The target was HU, a small bacterial DNA-binding protein that helps organize the chromosome. The site lay mostly on its helices, with adjoining strand and loop residues, and offered both nonpolar and charged side chains.

Target sequence: MTRADLVTSMAAASGWSKAATDRALRALLASIRTSLKRGQPVTLVGFGTFSVSRRKPRKGKNPRTGQPMNVVGGRTPRFKPSKELKRAVR

The starting design was a helical minibinder of 69 residues: MTESERIRRAMRRLHRRARAVERALRELPPGETVRRAQLQAELGLLLLRYAISLTELRGVEAEEAAAAQ

Structure prediction before any mutation:
Amino acid sequence: MTRADLVTSMAAASGWSKAATDRALRALLASIRTSLKRGQPVTLVGFGTFSVSRRKPRKGKNPRTGQPMNVVGGRTPRFKPSKELKRAVR
Amino acid sequence: MTESERIRRAMRRLHRRARAVERALRELPPGETVRRAQLQAELGLLLLRYAISLTELRGVEAEEAAAAQ
């Protein structure tokens, strides 16, 4: 299912036009992206939670030289499904 | 109240709120770009939740029909 297929389904089910549905969906996705860039979770009731996990900086070794070096931590997006979604998928 | 009836009730609430948000978008003055983006995102969330609920509803109705046989 593509984004376009999703828009068609949502519009048909709700009675919204495809154009209005697509604009709203794009705005939602942009808002989720922006929130995650700021480290703020987004919870979709009945579906799940988008969040950002942090990997802590750590000490490591340069594998070429063997000298100590700082390994930079990072961030990765995460999705935690809701109970309702897990049940639906099984 | 059955599970499908609970889901349908929640979907009606989502639809009413989505209509209210769309009305607010139509009435929003030009130049309110931040507020427009916020309302558009809210509408997107409401429509997404509606679509998720519809998928859940179809599954639950199928289960209830099978159990009744």
């Amino acid at each position: 299912m593509t984004r376009a297929d999703l828009v068609t389904s949502m519009a048909a089910a709700s009675g919204w036009s495809k154009a209005a549905t697509d604009r709203a969906l794009r705005a939602l996705l942009a808002s989720i992206r922006t929130s995650l860039k700021r480290g703020q979770p987004v919870t979709l009731v009945g579906f799940g939670t988008f969040s950002v996990s942090r990997r802590k900086p750590r000490k490591g070794k340069n594998p070429r030289t063997g000298q100590p070096m700082n390994v930079v931590g990072g961030r990765t997006p995460r999705f935690k499904p809701s109970k309702e979604l897990k049940r639906a998928v099984r | 109240m059955t599970e499908s009836e609970r889901i349908r009730r929640a979907m009606r609430r989502l639809h009413r709120r989505a209509r209210a948000v769309e009305r607010a978008l139509r009435e929003l003055p030009p130049g309110e770009t931040v507020r427009r983006a916020q309302l558009q995102a809210e509408l997107g969330l409401l429509l997404l939740r509606y679509a998720i609920s519809l998928t859940e509803l179809r599954g639950v109705e199928a289960e209830e029909a099978a159990a009744a046989q």

All structures and outcomes here came from prediction rather than measurement. Each round made one change to the template, meaning the best design so far, which at first was the starting design.

Round 1 made A51I in the binder's second helix. The starting design had no reliable placement on HU, so Ala51 had no contacts that could be trusted. On a quick pass, the change seemed to hurt predicted binding. The Ile51 variant could not be placed reliably either, leaving no contacts to explain the result, and it was set aside.

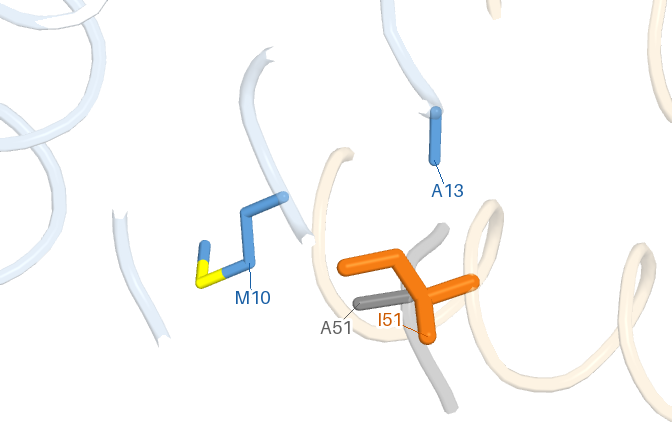
The A51I change near target Met10 and Ala13, with the old side chain in gray, the new one in orange and target residues in blue. The close-ups each come from a single predicted structure, whose polar contacts are dashed; only those that persist from model to model count as bonds in the text.

Round 2 tried L54A, about a turn further along, where the partners of Leu54 were equally uncertain. According to the structural model, the change greatly increased binding. The binder now took a definite position, with Ala54 just brushing target Ala13, so leucine had probably been too bulky to let the helix settle. L54A was carried forward in the template.

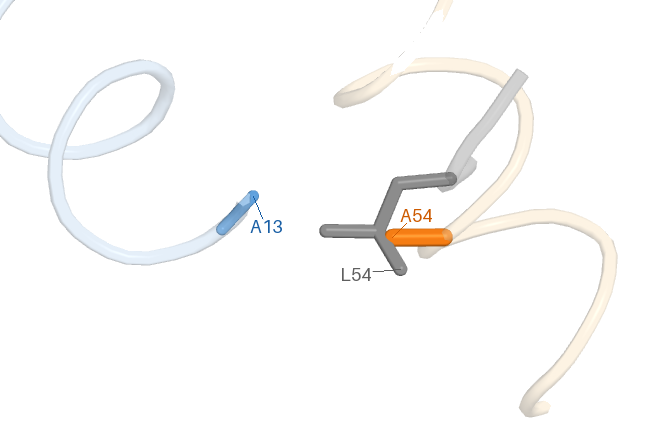
The L54A change beside target Ala13.

Round 3 made L43A, shortening a second-helix leucine that rested against target Trp16 and Ala24. Carrying it, the binder was predicted to bind far more weakly than the template. The complex lost its defined arrangement, probably because a methyl group could not fill the nonpolar space that leucine had occupied.

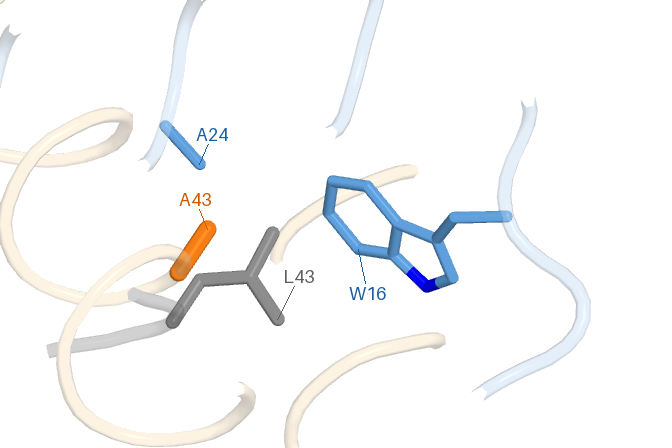
The L43A change with target Trp16 and Ala24.

Round 4 introduced G44M next door, where Gly44 grazed target Met10, Ala24, Leu25 and Leu28. A first look at the prediction showed binding badly hurt. No dependable placement remained. Glycine has only a hydrogen for a side chain, and the helix likely lay too close to HU here to accommodate methionine.

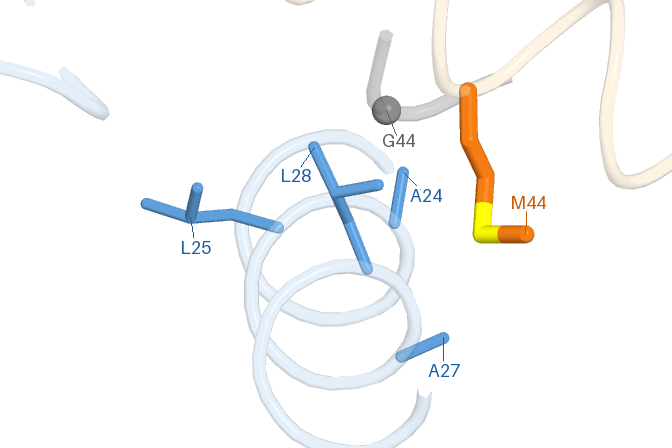
The G44M change among target Ala24, Leu25, Ala27 and Leu28.

Round 5 made Q40E, one turn earlier, where Gln40 lightly touched target Arg23, Ala24 and Ala27. The model indicated increased binding. Glu40 formed a salt bridge with target Arg23. Glutamate has nearly the shape of glutamine, so the gain plausibly came from setting a negative charge beside a positive one. Q40E joined L54A in the template.

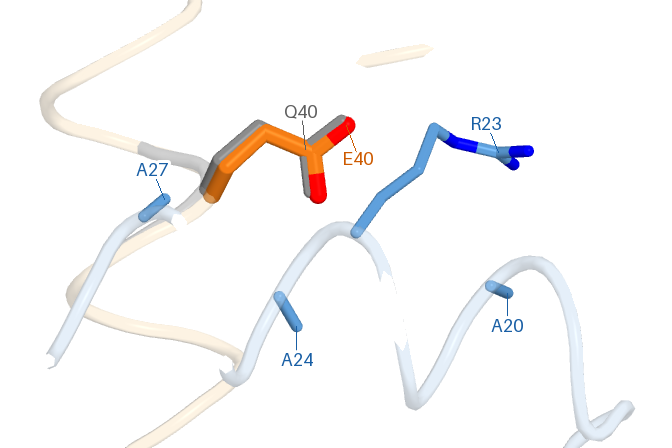
The Q40E change with target Ala20, Arg23, Ala24 and Ala27.

Round 6 tested L47S in the middle of the second helix, where Leu47 nestled against target Trp16 and Thr21. With this change, predicted binding fell far below the template's. The binder's position became uncertain. Small, polar serine presumably could not replace the greasy surface that leucine had offered to the tryptophan ring.

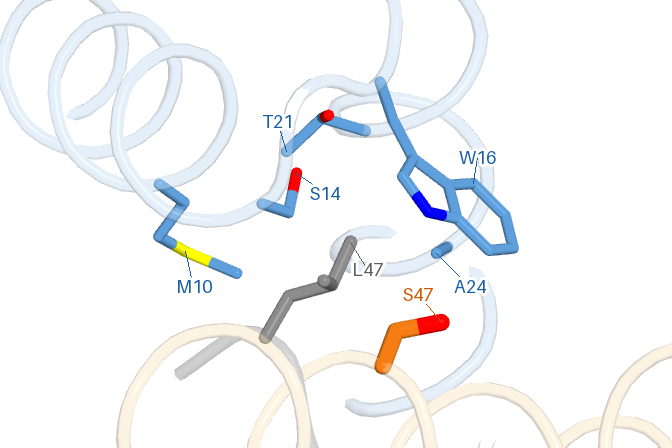
The L47S change amid target Met10, Ser14, Trp16, Thr21 and Ala24.

Round 7 made R49W in the same helix. Arg49 lay against target loop residues Val45 and Gly46 and hydrogen-bonded to the Val45 backbone. At a glance, the change seemed to hurt modelled binding. Trp49 spread across target Leu44, Val45, Gly46 and Phe47, but the hydrogen bond disappeared, and binder Leu45 lost its packing with target Leu28 and Leu44. The ring's new contacts apparently did not repay those losses.

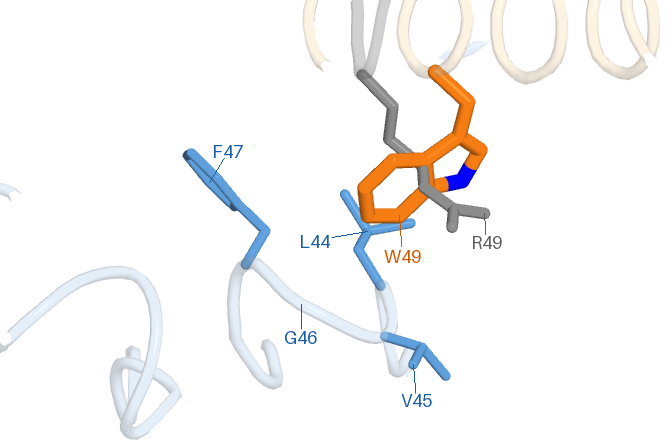
The R49W change alongside target Leu44, Val45, Gly46 and Phe47.

Round 8 tried E40Y, replacing the glutamate paired with target Arg23. According to the model, binding decreased sharply. No trustworthy complex emerged. Tyrosine removed the negative charge, but uncharged glutamine had allowed a defined placement, so the bulk of the ring was probably a further problem.

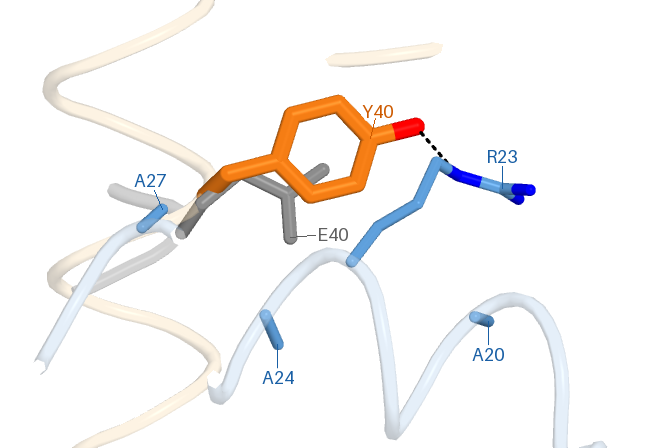
The E40Y change near target Ala20, Arg23, Ala24 and Ala27.

Round 9 made Y50E at a second-helix tyrosine that leaned on target Ala13 and Ser14. The resulting binder was severely impaired in predicted binding and could no longer be positioned with confidence. A broad ring can cover such small residues, whereas glutamate likely brought a charge to a patch with nothing to balance it.

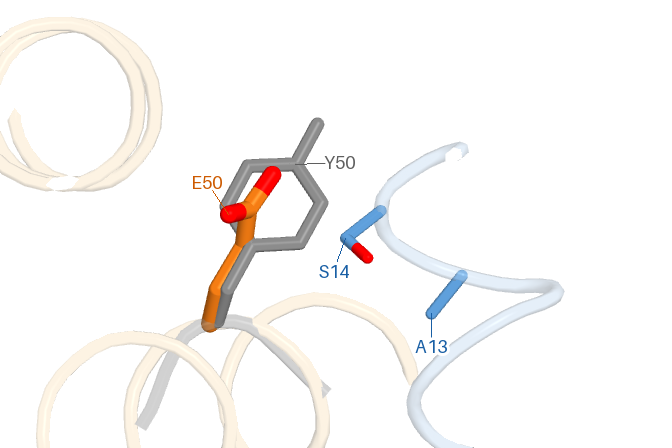
The Y50E variant laid onto the earlier design's pose, beside target Ala13 and Ser14.

Round 10 returned to Leu43, the partner of target Trp16 and Ala24, with L43F. A quick reading of the prediction suggested much weaker binding. Phe43 still met both residues, but binder Leu45 lost its contact with target Leu28, and binder Leu48 its contact with target Met10. The larger ring may have shifted the helix, preserving local packing at the expense of its neighbours.

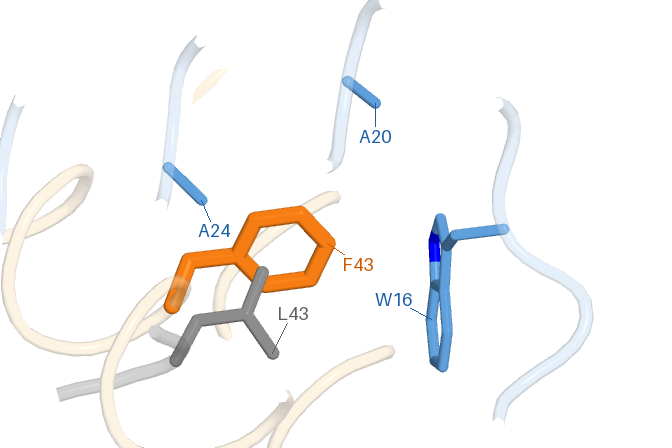
The L43F change with target Trp16, Ala20 and Ala24.

Round 11 made R49T at the arginine that reached target Val45 and Gly46. In the model, this decreased binding. Thr49 only skimmed Val45 and made no hydrogen bond to its backbone, while binder Leu45 and Leu48 lost packing with target Leu28 and Phe47, respectively. Threonine was probably too short to hold the loop as arginine had.

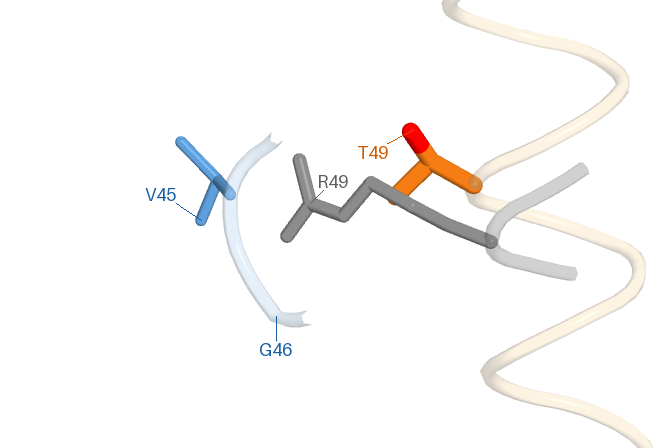
The R49T change beside target Val45 and Gly46.

Round 12 moved to the first helix with R6E, reversing a positive charge that sat close to another on target Arg87. Carrying it, the binder was expected to bind less well than the template. Glu6 found no lasting partner, binder Arg49 lost its hydrogen bond and packing with target Val45, and binder Leu48 came off target Phe47. The contacts did not explain why removing an apparent repulsion had these distant costs.

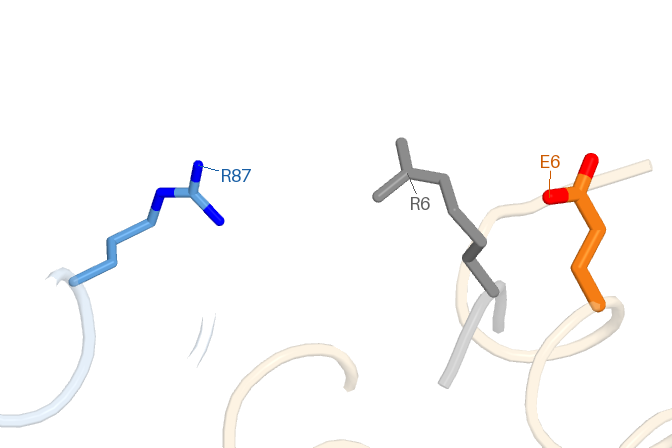
The R6E change with target Arg87.

Round 13 tested L43V, again at the leucine against target Trp16 and Ala24. On a quick pass, predicted binding seemed to suffer heavily, and the binder had no settled position. Valine is nonpolar but shorter, branches next to the backbone and suits helices less well. Together with alanine and phenylalanine, it suggested that this spot needed leucine's particular reach and shape.

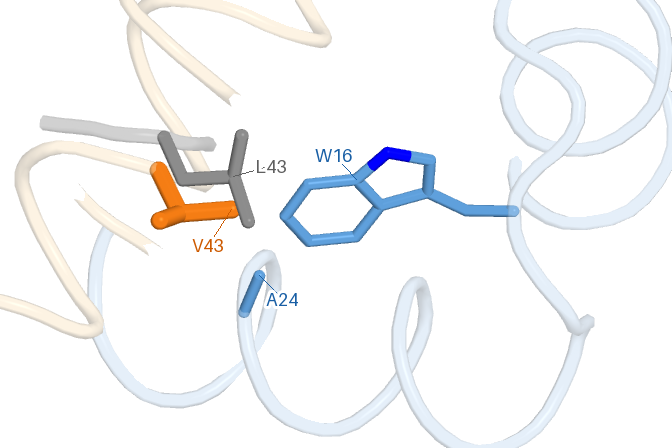
The L43V change near target Trp16 and Ala24.

Round 14 made E22N in the first helix, where Glu22 both lay against target Trp16 and hydrogen-bonded to it. The structural model showed a large decrease in binding. It gave no reliable arrangement for the variant. Shorter, neutral asparagine may have been unable to reproduce glutamate's hold on the tryptophan.

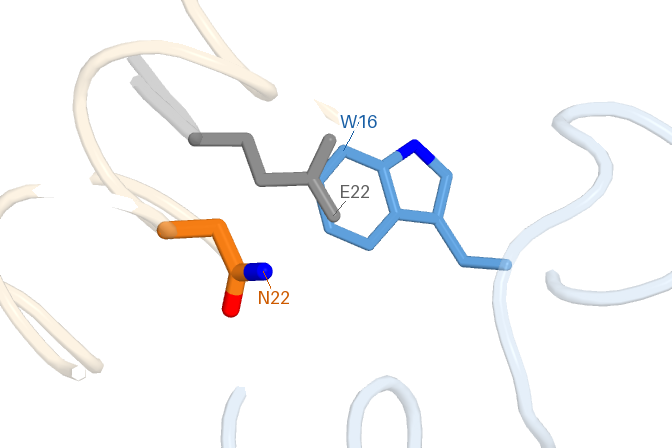
The E22N change beside target Trp16.

Round 15 tried E56K, further along the second helix, where Glu56 rested on target Ala88. Relative to the template, computed binding was greatly impaired. Lys56 kept that contact and added a hydrogen bond to the backbone of target Arg87, but binder Leu45 and Arg49 lost packing with target Leu28 and Val45, respectively. The new bond perhaps came at the price of a poorer overall fit.

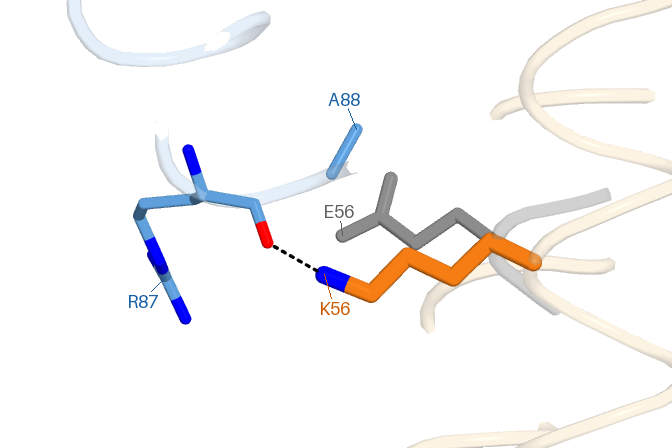
The E56K change with target Arg87 and Ala88.

Round 16 introduced R49P at the binder's link to target Val45 and Gly46. The change appeared very damaging to predicted binding, and no convincing complex remained. Proline lacks the backbone hydrogen that a helix uses for bonding, so it likely distorted the second helix as well as removing arginine's contacts.

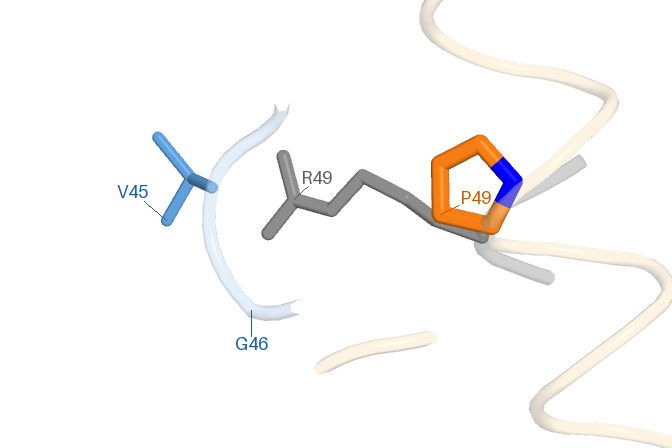
The R49P change near target Val45 and Gly46.

Round 17 made E63M near the end of the second helix, where Glu63 had no consistent contact with HU. According to the model, binding was essentially unaffected. Met63 found no steady partner either, suggesting that the position lay outside the working interface. The template kept its glutamate.

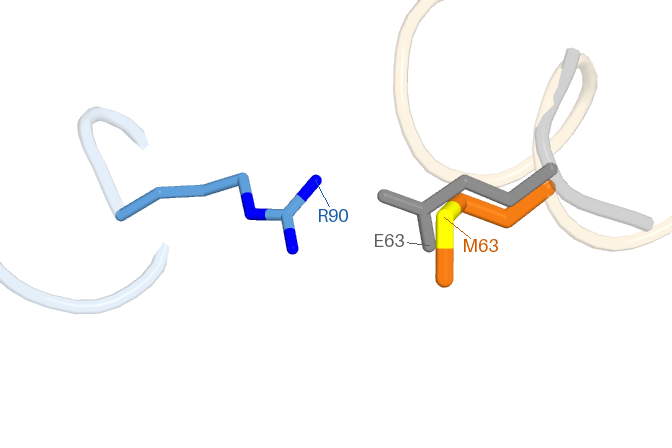
The E63M change with target Arg90.

Round 18 tested A10R in the first helix, where Ala10 likewise made no persistent contact with HU. Carrying it, the binder improved on the template in predicted binding. Arg10 lay against target Glu84 and formed a salt bridge with it, and binder Arg49 gained a bridge to the same residue. The long, positive side chain apparently reached a charge beyond alanine's range. A10R entered the template.

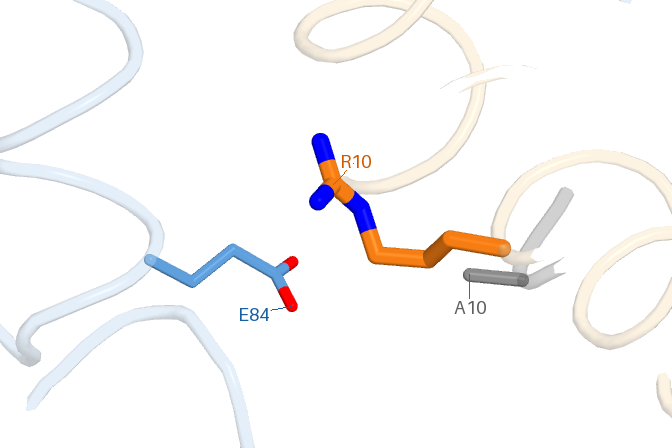
The A10R change beside target Glu84.

Round 19 made G44V at the glycine in glancing contact with target Met10, Ala24, Leu25 and Leu28. A look at the prediction showed a steep loss of binding. As with methionine, the binder could not be placed securely, supporting the inference that there was little room here for a side chain.

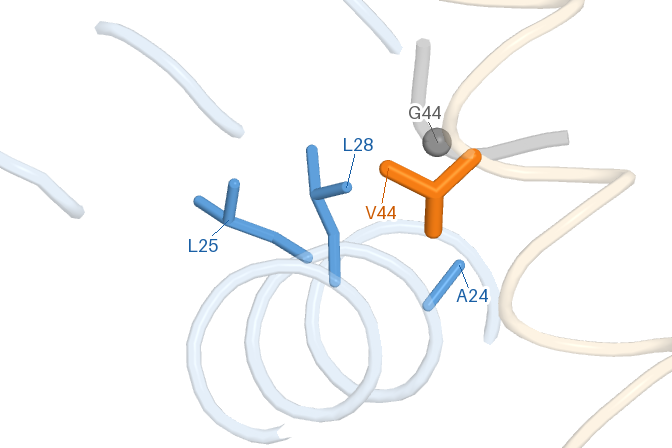
The G44V change among target Ala24, Leu25 and Leu28.

The best design of the series carried A10R/Q40E/L54A. It had a confidently modelled interface and ranked far above the starting design in predicted binding.

Final sequence: MTESERIRRRMRRLHRRARAVERALRELPPGETVRRAQLEAELGLLLLRYAISATELRGVEAEEAAAAQ

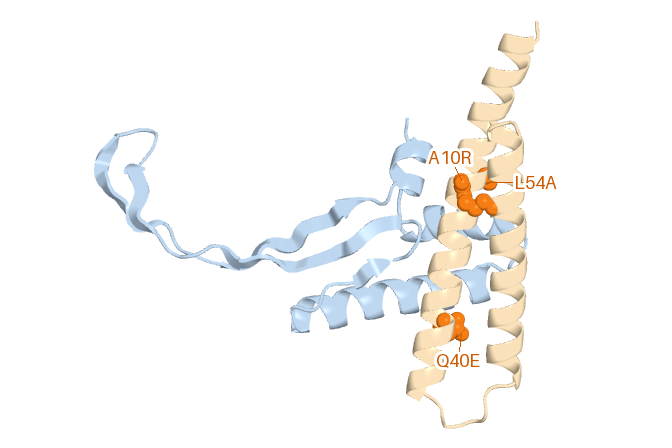
The whole final complex, with the target in pale blue, the binder in pale orange and the side chains changed by A10R/Q40E/L54A as orange spheres.

Against HU, the predictions favored a binder whose second helix lay close along the nonpolar surface. That meant small residues at Gly44 and Ala54, leucines at positions 43 and 47 against target Trp16, and the ring of Tyr50 over target Ala13 and Ser14. From the first helix, His15, Ala18, Arg19 and Glu22 also met target Trp16, although only Glu22 was tested. Binder Leu45, Leu48, Ala51 and Ile52 extended the nonpolar contact across target Met10, Leu28, Leu44, Phe47 and Leu85, and several lower-ranked variants lost part of this packing.

Around that core, the predictions favored complementary charges: glutamate at binder position 40 for target Arg23, and arginines at 10 and 49 for target Glu84, with Arg49 also holding the backbone of target Val45. They disfavored bulk at binder positions 44 and 54, a larger or smaller substitute for Leu43, serine at 47, glutamate at 50, tyrosine at 40, asparagine at 22, and the replacement of Arg49, especially by proline. Charge reversals at 6 and 56 also fared worse. A new contact was favored when the surrounding packing survived it.